Reshaping a nanobody against a Veillonella DUF2154 protein

The target is a DUF2154 domain-containing protein from Veillonella, possibly just one domain of it: MKNGVPEYDLEINQGDDFYRTIQFSMGDKPFDITDCTFRFGGRYNLSNKKLDFTGQVEVLDSHTIRLHIPNEVTGKLQANTDYKMPKKAYYDVQMIKDGYERRILQGVVNIYAGNAYKVAIDTK

The starting binder is a nanobody of 115 residues: QVQLVESGGALVQPGGSLRLSCAASGFTSPILAMRWYRQAPGKEREWVAGMNAGNGYTSYEDSVKGRFTISRDDARNTVYLQMNSLKPEDTAVYYCNVVSYDYYWGQGTQVTVSS

Folding the sequences together gives this model.
Amino acid sequence: MKNGVPEYDLEINQGDDFYRTIQFSMGDKPFDITDCTFRFGGRYNLSNKKLDFTGQVEVLDSHTIRLHIPNEVTGKLQANTDYKMPKKAYYDVQMIKDGYERRILQGVVNIYAGNAYKVAIDTK
Amino acid sequence: QVQLVESGGALVQPGGSLRLSCAASGFTSPILAMRWYRQAPGKEREWVAGMNAGNGYTSYEDSVKGRFTISRDDARNTVYLQMNSLKPEDTAVYYCNVVSYDYYWGQGTQVTVSS
Repeated sequence: MKNGVPEYDLEINQGDDFYRTIQFSMGDKPFDITDCTFRFGGRYNLSNKKLDFTGQVEVLDSHTIRLHIPNEVTGKLQANTDYKMPKKAYYDVQMIKDGYERRILQGVVNIYAGNAYKVAIDTK
Repeated sequence: QVQLVESGGALVQPGGSLRLSCAASGFTSPILAMRWYRQAPGKEREWVAGMNAGNGYTSYEDSVKGRFTISRDDARNTVYLQMNSLKPEDTAVYYCNVVSYDYYWGQGTQVTVSS
């Protein structure tokens, strides 16, 4: 937790669809997230004012969302030439309801080079 | 470049109606939400109405429920706020807000309700 925001690191392989299902604890508040929308995206540098990539958020039920970054987006992400050293990015997920937005999840994204690069490395 | 242009603000008598428009252009990322805010003189800006772009869910601030309706014309990429039964306390500058890759704001349109 940092500033009351849960932290969770993501692992993404270039060129693969990325999925992550997240369930919310609703506590004692009568709050239904199906009426919310969500913004999911990341940047390679925290000093950047704008996102470098965005993902999608699907609301599965009143307490559950699924994060998705399509393979055409993950295929364009930056990755290191040494696939043992993932490229780092920083993401957050914001919940939007009734004119308000709140960051509900954040962390590091570790981006691993695609299979074609791994094959080249493996032949050495 | 993203542009939001509000229009439709006017002087109207109490009980009257107005329709505000927000024409959106230049978006290359999906629109997630479209909202209307207002700011009366000497007060903080407040949320009035919102619409989720995906499922069309709409919500309203309590004082405007039943009087105001948010809607969208996807073909024209325009968001509307239909305001009926206007009251003097509805007097404010009304702002369009769009959530997408970033948060975008229009420059506002003045609504004045006065007898």

The site spans target strands carrying Thr37, Arg39, Thr54, Gln94, Ile96 and Glu101, along with loops around Leu51 and Asp98. The nanobody meets it with all three CDR loops and some framework. Residues are numbered sequentially along each chain, not by an antibody scheme.

All structures and outcomes here are computed predictions, untested by experiment. Each step makes a pair of substitutions in the parent, the best design so far, so their individual effects can only be inferred.

Step 1. What do R35G and Y103L do? The binder's Arg35, in CDR1, forms a salt bridge with target Glu101. Its Tyr103, in CDR3, rests against target Arg39 and Glu101 and hydrogen bonds to Gln94.

Result: The pair is predicted to be strongly deleterious, and the complex has no reliable pose. Glycine cannot form the salt bridge, nor leucine the side-chain hydrogen bond, and either loss could be responsible.

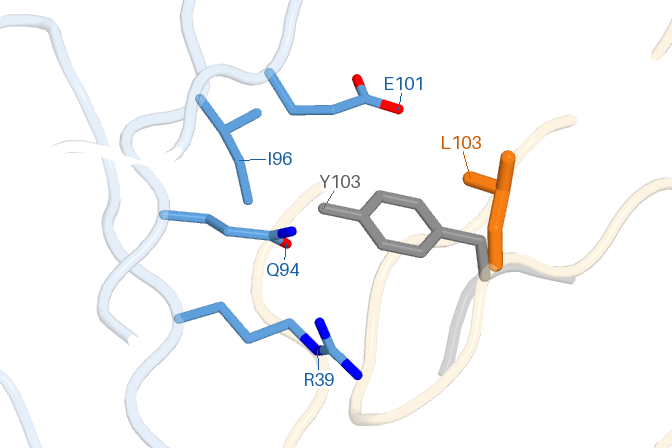
Y103L on the parent's pose near target Arg39, Gln94 and Glu101, with the old side chain gray, the new one orange and target residues blue. Here and below, any dashes link polar atoms that lie close in one sampled model; only those that persist from model to model count as bonds in the text.

Step 2. How about L32F with Y101W? Leu32 in CDR1 leans on target Arg39. Tyr101 in CDR3 lies against target Leu51 and Thr54, hydrogen bonding to Leu51's backbone and, through its own backbone, to Arg39.

Result: The prediction is sharply deleterious, with the binder's placement uncertain. Both side chains grow, which may crowd the area around target Arg39.

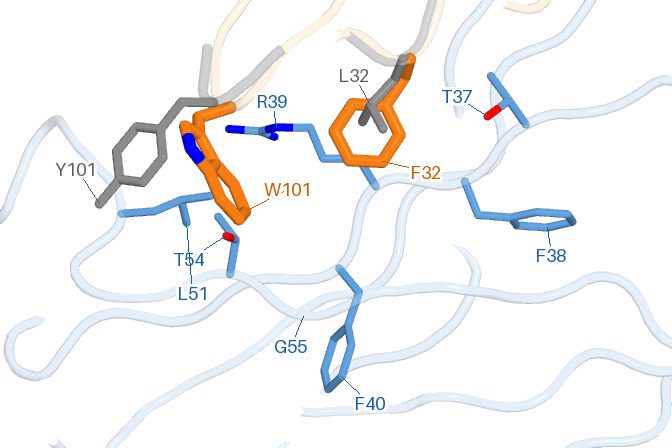
Y101W and L32F overlaid on the parent's pose beside target Arg39, Leu51 and Thr54.

Step 3. What if the same positions take L32I and Y101N? Again, binder Leu32 touches target Arg39, while Tyr101 contacts Arg39, Leu51 and Thr54.

Result: This is predicted to be highly beneficial, and the variant becomes the parent. Ile32 packs against target Thr37, and Asn101 makes a backbone-to-backbone hydrogen bond with Leu51. The binder's unchanged Asp102 now reaches target Lys49 and Lys50, forming a salt bridge with Lys49. Shedding the ring may let CDR3 settle against this positively charged loop, though Ile32 could also contribute.

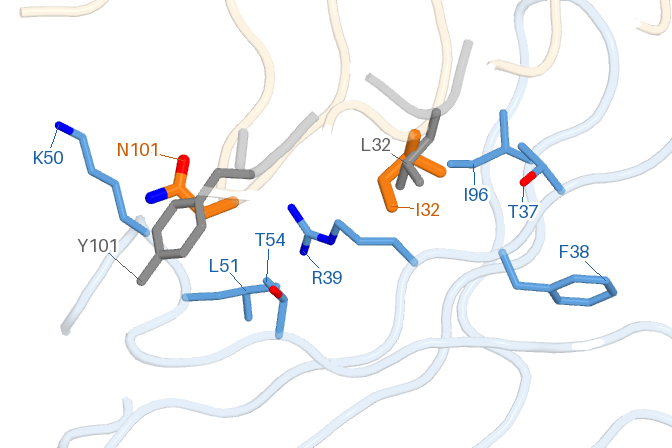
Y101N and L32I with target Thr37, Arg39, Lys50 and Leu51.

Step 4. What follows from N52Q and V99T? Asn52 in CDR2 sits against target Thr37 and hydrogen bonds to the backbone of Asp35. Val99 in CDR3 packs against target Ile96.

Result: Conservative as they look, the substitutions are predicted to be severely deleterious and yield no dependable pose. Glutamine may overshoot its partner, while threonine brings a hydroxyl into a hydrophobic contact.

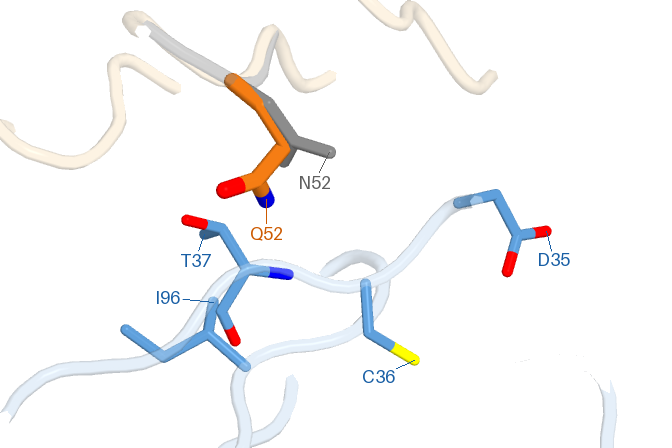
N52Q on the parent's pose near target Asp35 and Thr37.

Step 5. And R35Y with Y104Q? Binder Arg35 pairs with target Glu101, and Tyr104 in CDR3 only grazes target Lys50.

Result: A strongly deleterious effect is predicted, leaving the docking unresolved. The missing positive charge is the likelier cause, although Tyr104 might support the shape of its loop.

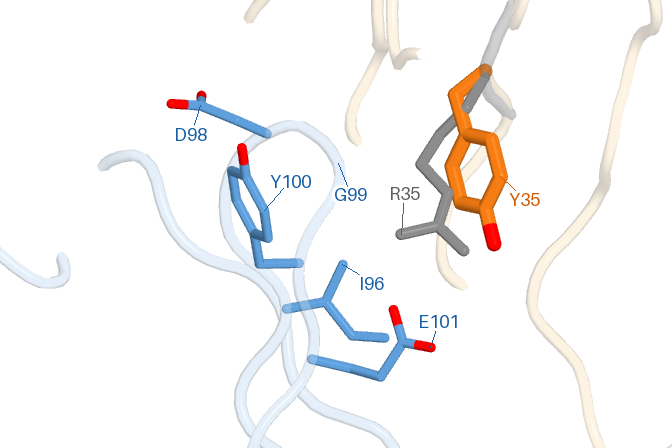
R35Y placed on the parent's pose by target Ile96 and Glu101.

Step 6. What happens with R35H and N101M? Arg35 supplies the salt bridge to target Glu101, and the binder's Asn101 bonds through its backbone to target Leu51.

Result: These too are predicted to be very deleterious, with no trustworthy pose. Histidine is shorter than arginine and mostly uncharged at neutral pH, so it is probably a poor partner for the glutamate.

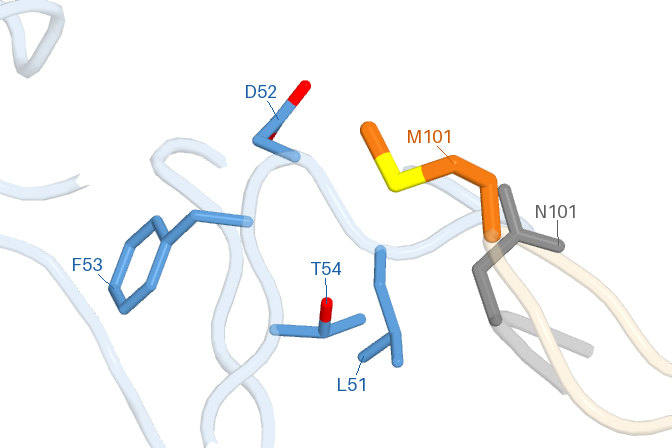
N101M near target Leu51, Phe53 and Thr54.

Step 7. How does N101M fare alongside N52F? The binder's Asn101 meets the backbone of target Leu51, while Asn52 contacts Asp35 and Thr37.

Result: The outcome is predicted to be heavily deleterious, and no clear binding mode emerges. Phenylalanine replaces a small hydrogen-bonding group with a bulky ring. Methionine has now appeared in two poor variants, but never alone.

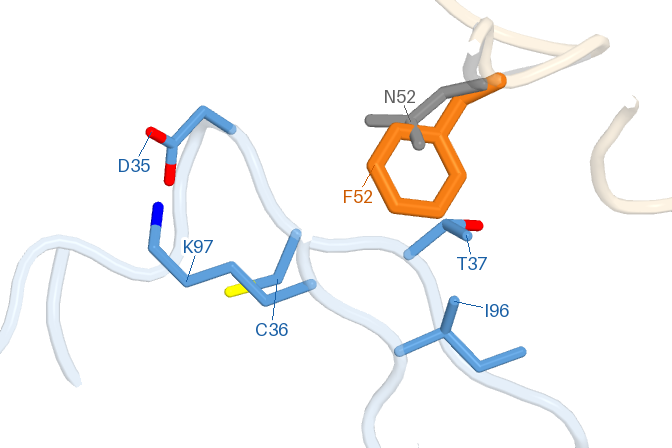
N52F overlaid on the parent's pose beside target Asp35, Thr37 and Ile96.

Step 8. What about N52M and Y103H? Binder Asn52 lies by target Asp35 and Thr37, and Tyr103 spans Arg39, Gln94 and Glu101.

Result: Together they are predicted to be strongly deleterious, and the pose is unreliable. Methionine lacks asparagine's amide, and histidine's smaller ring may fall short of target Gln94.

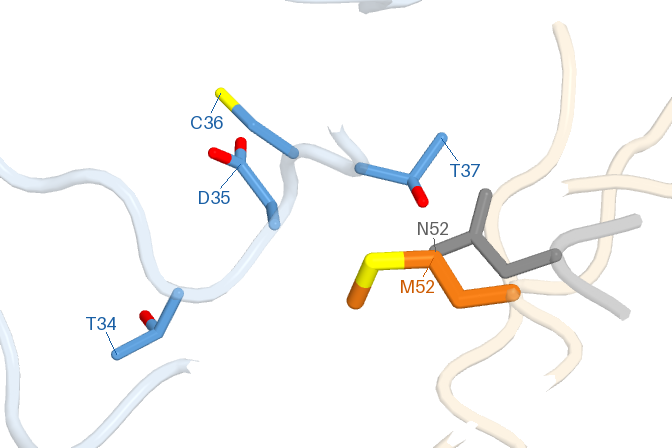
N52M with target Asp35, Cys36 and Thr37.

Step 9. What comes of N101L and D102N? In CDR3, Asn101 bonds to the backbone of target Leu51. Asp102 lies against target Lys49 and Lys50, with a salt bridge to the former.

Result: The predicted effect is severely deleterious, without a settled pose. Asparagine keeps aspartate's shape but not its charge, which suggests the salt bridge matters. Leucine at 101 may add to the damage.

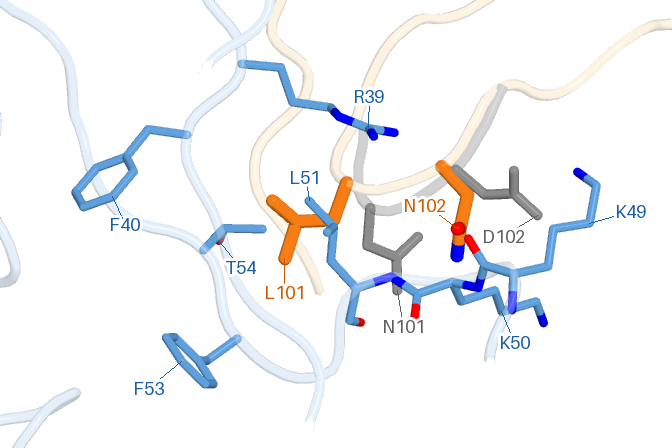
N101L and D102N on the parent's pose near target Lys49, Lys50 and Leu51.

Step 10. How do S100Y and D102Q compare with the parent? Ser100 in CDR3 just brushes target Arg39, while Asp102 engages Lys49 and Lys50.

Result: The pair is predicted to be deleterious, though less drastically. Gln102 still touches both lysines but forms no salt bridge, and Tyr100 makes little more contact than serine did. Binder Tyr103 also loses its packing against target Arg39. Those lost interactions plausibly explain the decline.

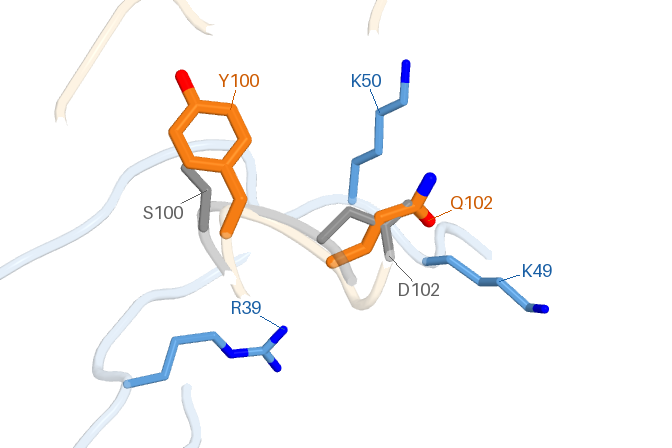
D102Q and S100Y with target Arg39, Lys49 and Lys50.

Step 11. What do R35Y and Y103L give together? Binder Arg35 and Tyr103 both contact target Glu101, and the tyrosine also reaches Arg39 and Gln94.

Result: A large deleterious effect is predicted, with the binder's position in doubt. As in step 1, the bonds to target Glu101 and Gln94 lose their donors, and a ring at 35 apparently cannot compensate.

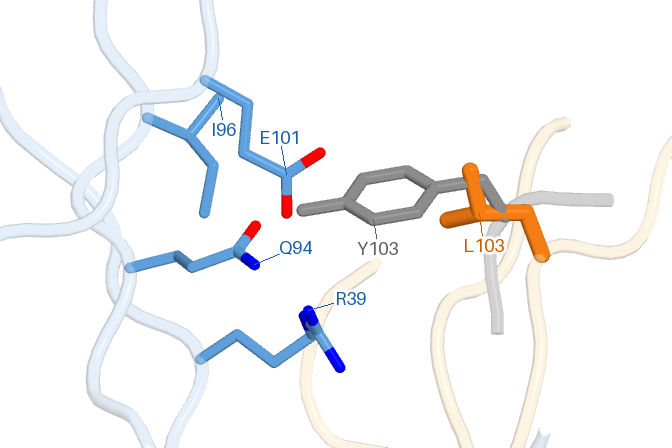
Y103L among target Arg39, Gln94, Ile96 and Glu101.

Step 12. What is the effect of Y57E and D102L? Tyr57 in CDR2 packs against target Asp35 and hydrogen bonds to it. Asp102 holds the salt bridge to target Lys49.

Result: This combination is predicted to be sharply deleterious, giving no credible pose. Glutamate may repel target Asp35, while leucine offers the lysines no opposite charge.

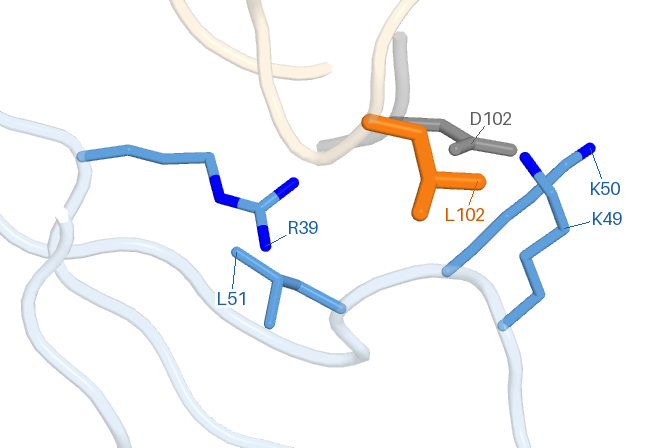
D102L placed on the parent's pose by target Lys49 and Lys50.

Step 13. What about P30R with Y57I? Pro30 in CDR1 hardly reaches target Thr54, whereas Tyr57 has both packing and a hydrogen bond with target Asp35.

Result: The substitutions are predicted to be beneficial, and both carry forward in a new parent. Arg30 hydrogen bonds to the backbone of target Gly55, while Ile57 makes no consistent contact. Binder Asn52 trades its bond to target Asp35 for one to Thr37, and Ile32 leaves Thr37. Arginine's reach may supply the gain, and the Asp35 contacts appear dispensable.

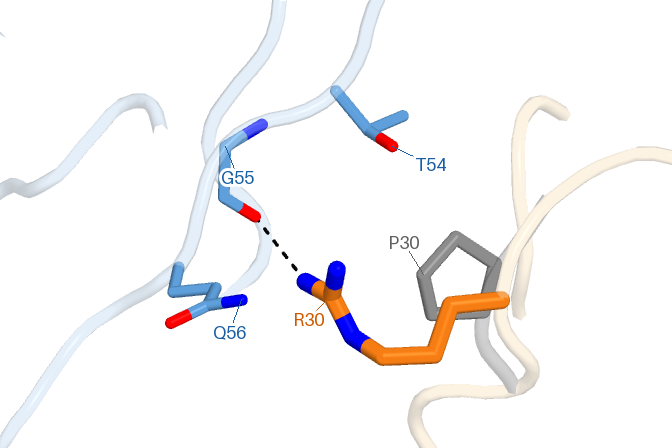
P30R beside target Thr54, Gly55 and Gln56.

Step 14. How do R30F and Y103G fare? Binder Arg30 bonds to the backbone of target Gly55, and Tyr103 contacts Arg39, Gln94 and Glu101.

Result: They are predicted to be highly deleterious, and the docking becomes uncertain. Phenylalanine cannot make arginine's bond, but earlier parents managed without it, so removing the whole tyrosine side chain probably costs more.

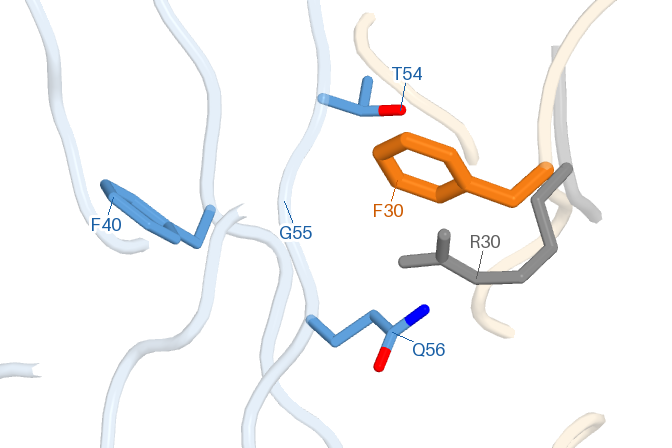
R30F on the parent's pose near target Thr54, Gly55 and Gln56.

Step 15. What happens with V99R and Y103D? Binder Val99 rests on target Ile96, and Tyr103 on Arg39 and Glu101, with a hydrogen bond to Gln94.

Result: The prediction is strongly deleterious, with no dependable pose. Arginine puts bulk and charge into a hydrophobic contact. Aspartate might suit target Arg39, but it is short and could be repelled by Glu101.

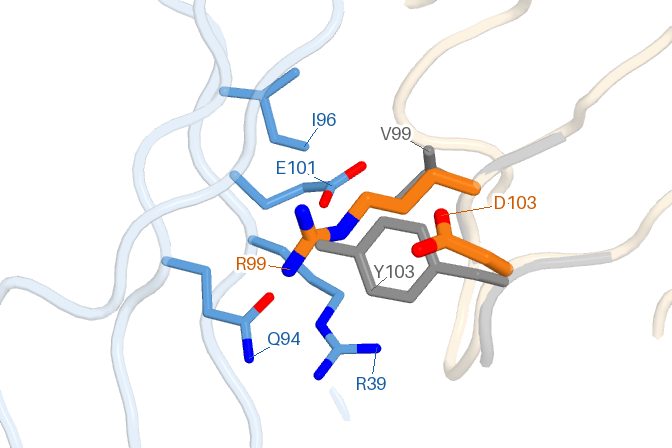
V99R and Y103D overlaid on the parent's pose by target Arg39, Ile96 and Glu101.

Step 16. And N52L with V99I? Binder Asn52 now packs against and hydrogen bonds to target Thr37, while Val99 touches Ile96.

Result: Despite the similar shapes, the pair is predicted to be severely deleterious and has no reliable placement. Leucine gives up the hydrogen bond, and isoleucine's extra carbon may not fit.

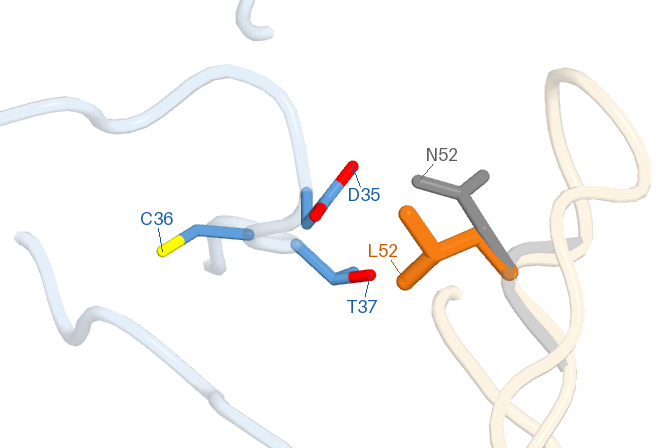
N52L on the parent's pose beside target Asp35 and Thr37.

Step 17. What do N101T and Y103E bring? Binder Asn101 lies against target Leu51 and bonds to its backbone. Tyr103 contacts target Arg39, Gln94 and Glu101.

Result: The change is predicted to be very deleterious, leaving the pose unresolved. Glutamate removes the ring and places a negative charge near target Glu101. Threonine's branching might also disturb the loop's backbone.

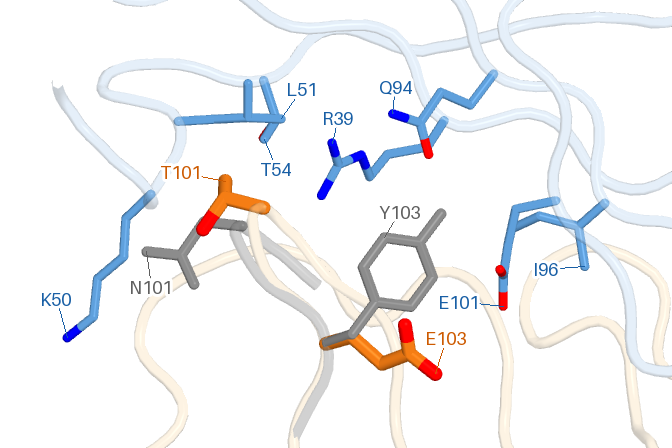
N101T and Y103E placed on the parent's pose near target Arg39, Leu51 and Glu101.

Step 18. What follows from N101E and D102E? Binder Asn101 contacts target Leu51, and Asp102 touches Lys50 and forms its salt bridge with Lys49.

Result: These are predicted to be deleterious, though not severely. The binder's Glu101 keeps the backbone bond to target Leu51 and touches Lys50, and both it and Ser100 gain backbone bonds to Arg39. Glu102, however, touches Lys50 but loses Lys49. Charge alone seems insufficient here, and aspartate's shorter length may position it better.

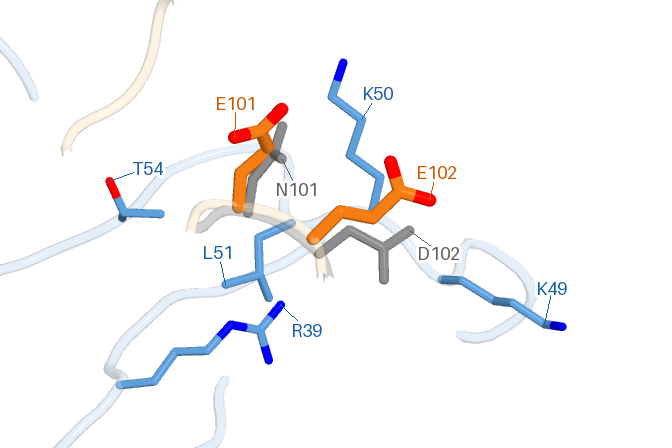
N101E and D102E with target Arg39, Lys49, Lys50 and Leu51.

The best design is the one from step 13, carrying P30R, L32I, Y57I and Y101N. It is predicted to be a large improvement on the start, with a confidently modelled interface in which Ile32 packs against target Arg39. Its sequence is: QVQLVESGGALVQPGGSLRLSCAASGFTSRIIAMRWYRQAPGKEREWVAGMNAGNGITSYEDSVKGRFTISRDDARNTVYLQMNSLKPEDTAVYYCNVVSNDYYWGQGTQVTVSS

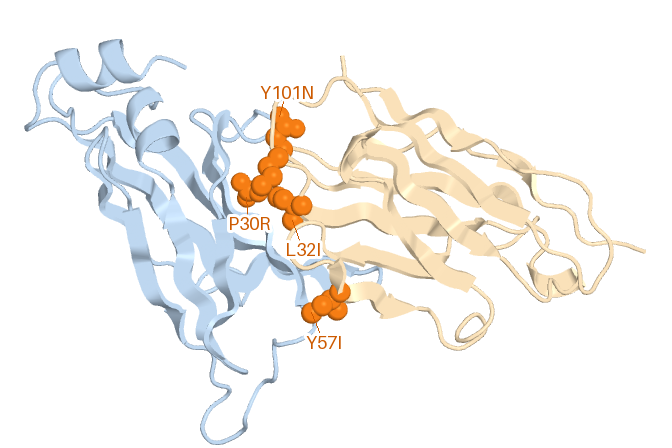
The final complex, with the target pale blue, the binder pale orange and the side chains that differ from the start as orange spheres.

What does this target want from a binder? The predictions favor two salt bridges, from binder Arg35 to target Glu101 and from a short, acidic Asp102 to target Lys49. They favor tyrosine at 103, with its ring against target Arg39 and Glu101 and a hydrogen bond to Gln94. Position 99 seems to need a small hydrophobic valine against target Ile96, and 52 a compact, polar asparagine at Thr37. Framework Tyr37 and Trp47 contact the target loop at Asp98 and Gly99, but were never varied.

The gains come with asparagine at 101, whose backbone pairs with target Leu51, alongside isoleucine at 32, and with arginine at 30 reaching target Gly55, alongside isoleucine at 57. The predictions disfavor enlarging 32 and 101 together, removing the charge at 35 or 102, and replacing Asn52, Val99 or Tyr103, even with close relatives. Because every substitution came with a partner, these preferences are firmest where several different pairings agree.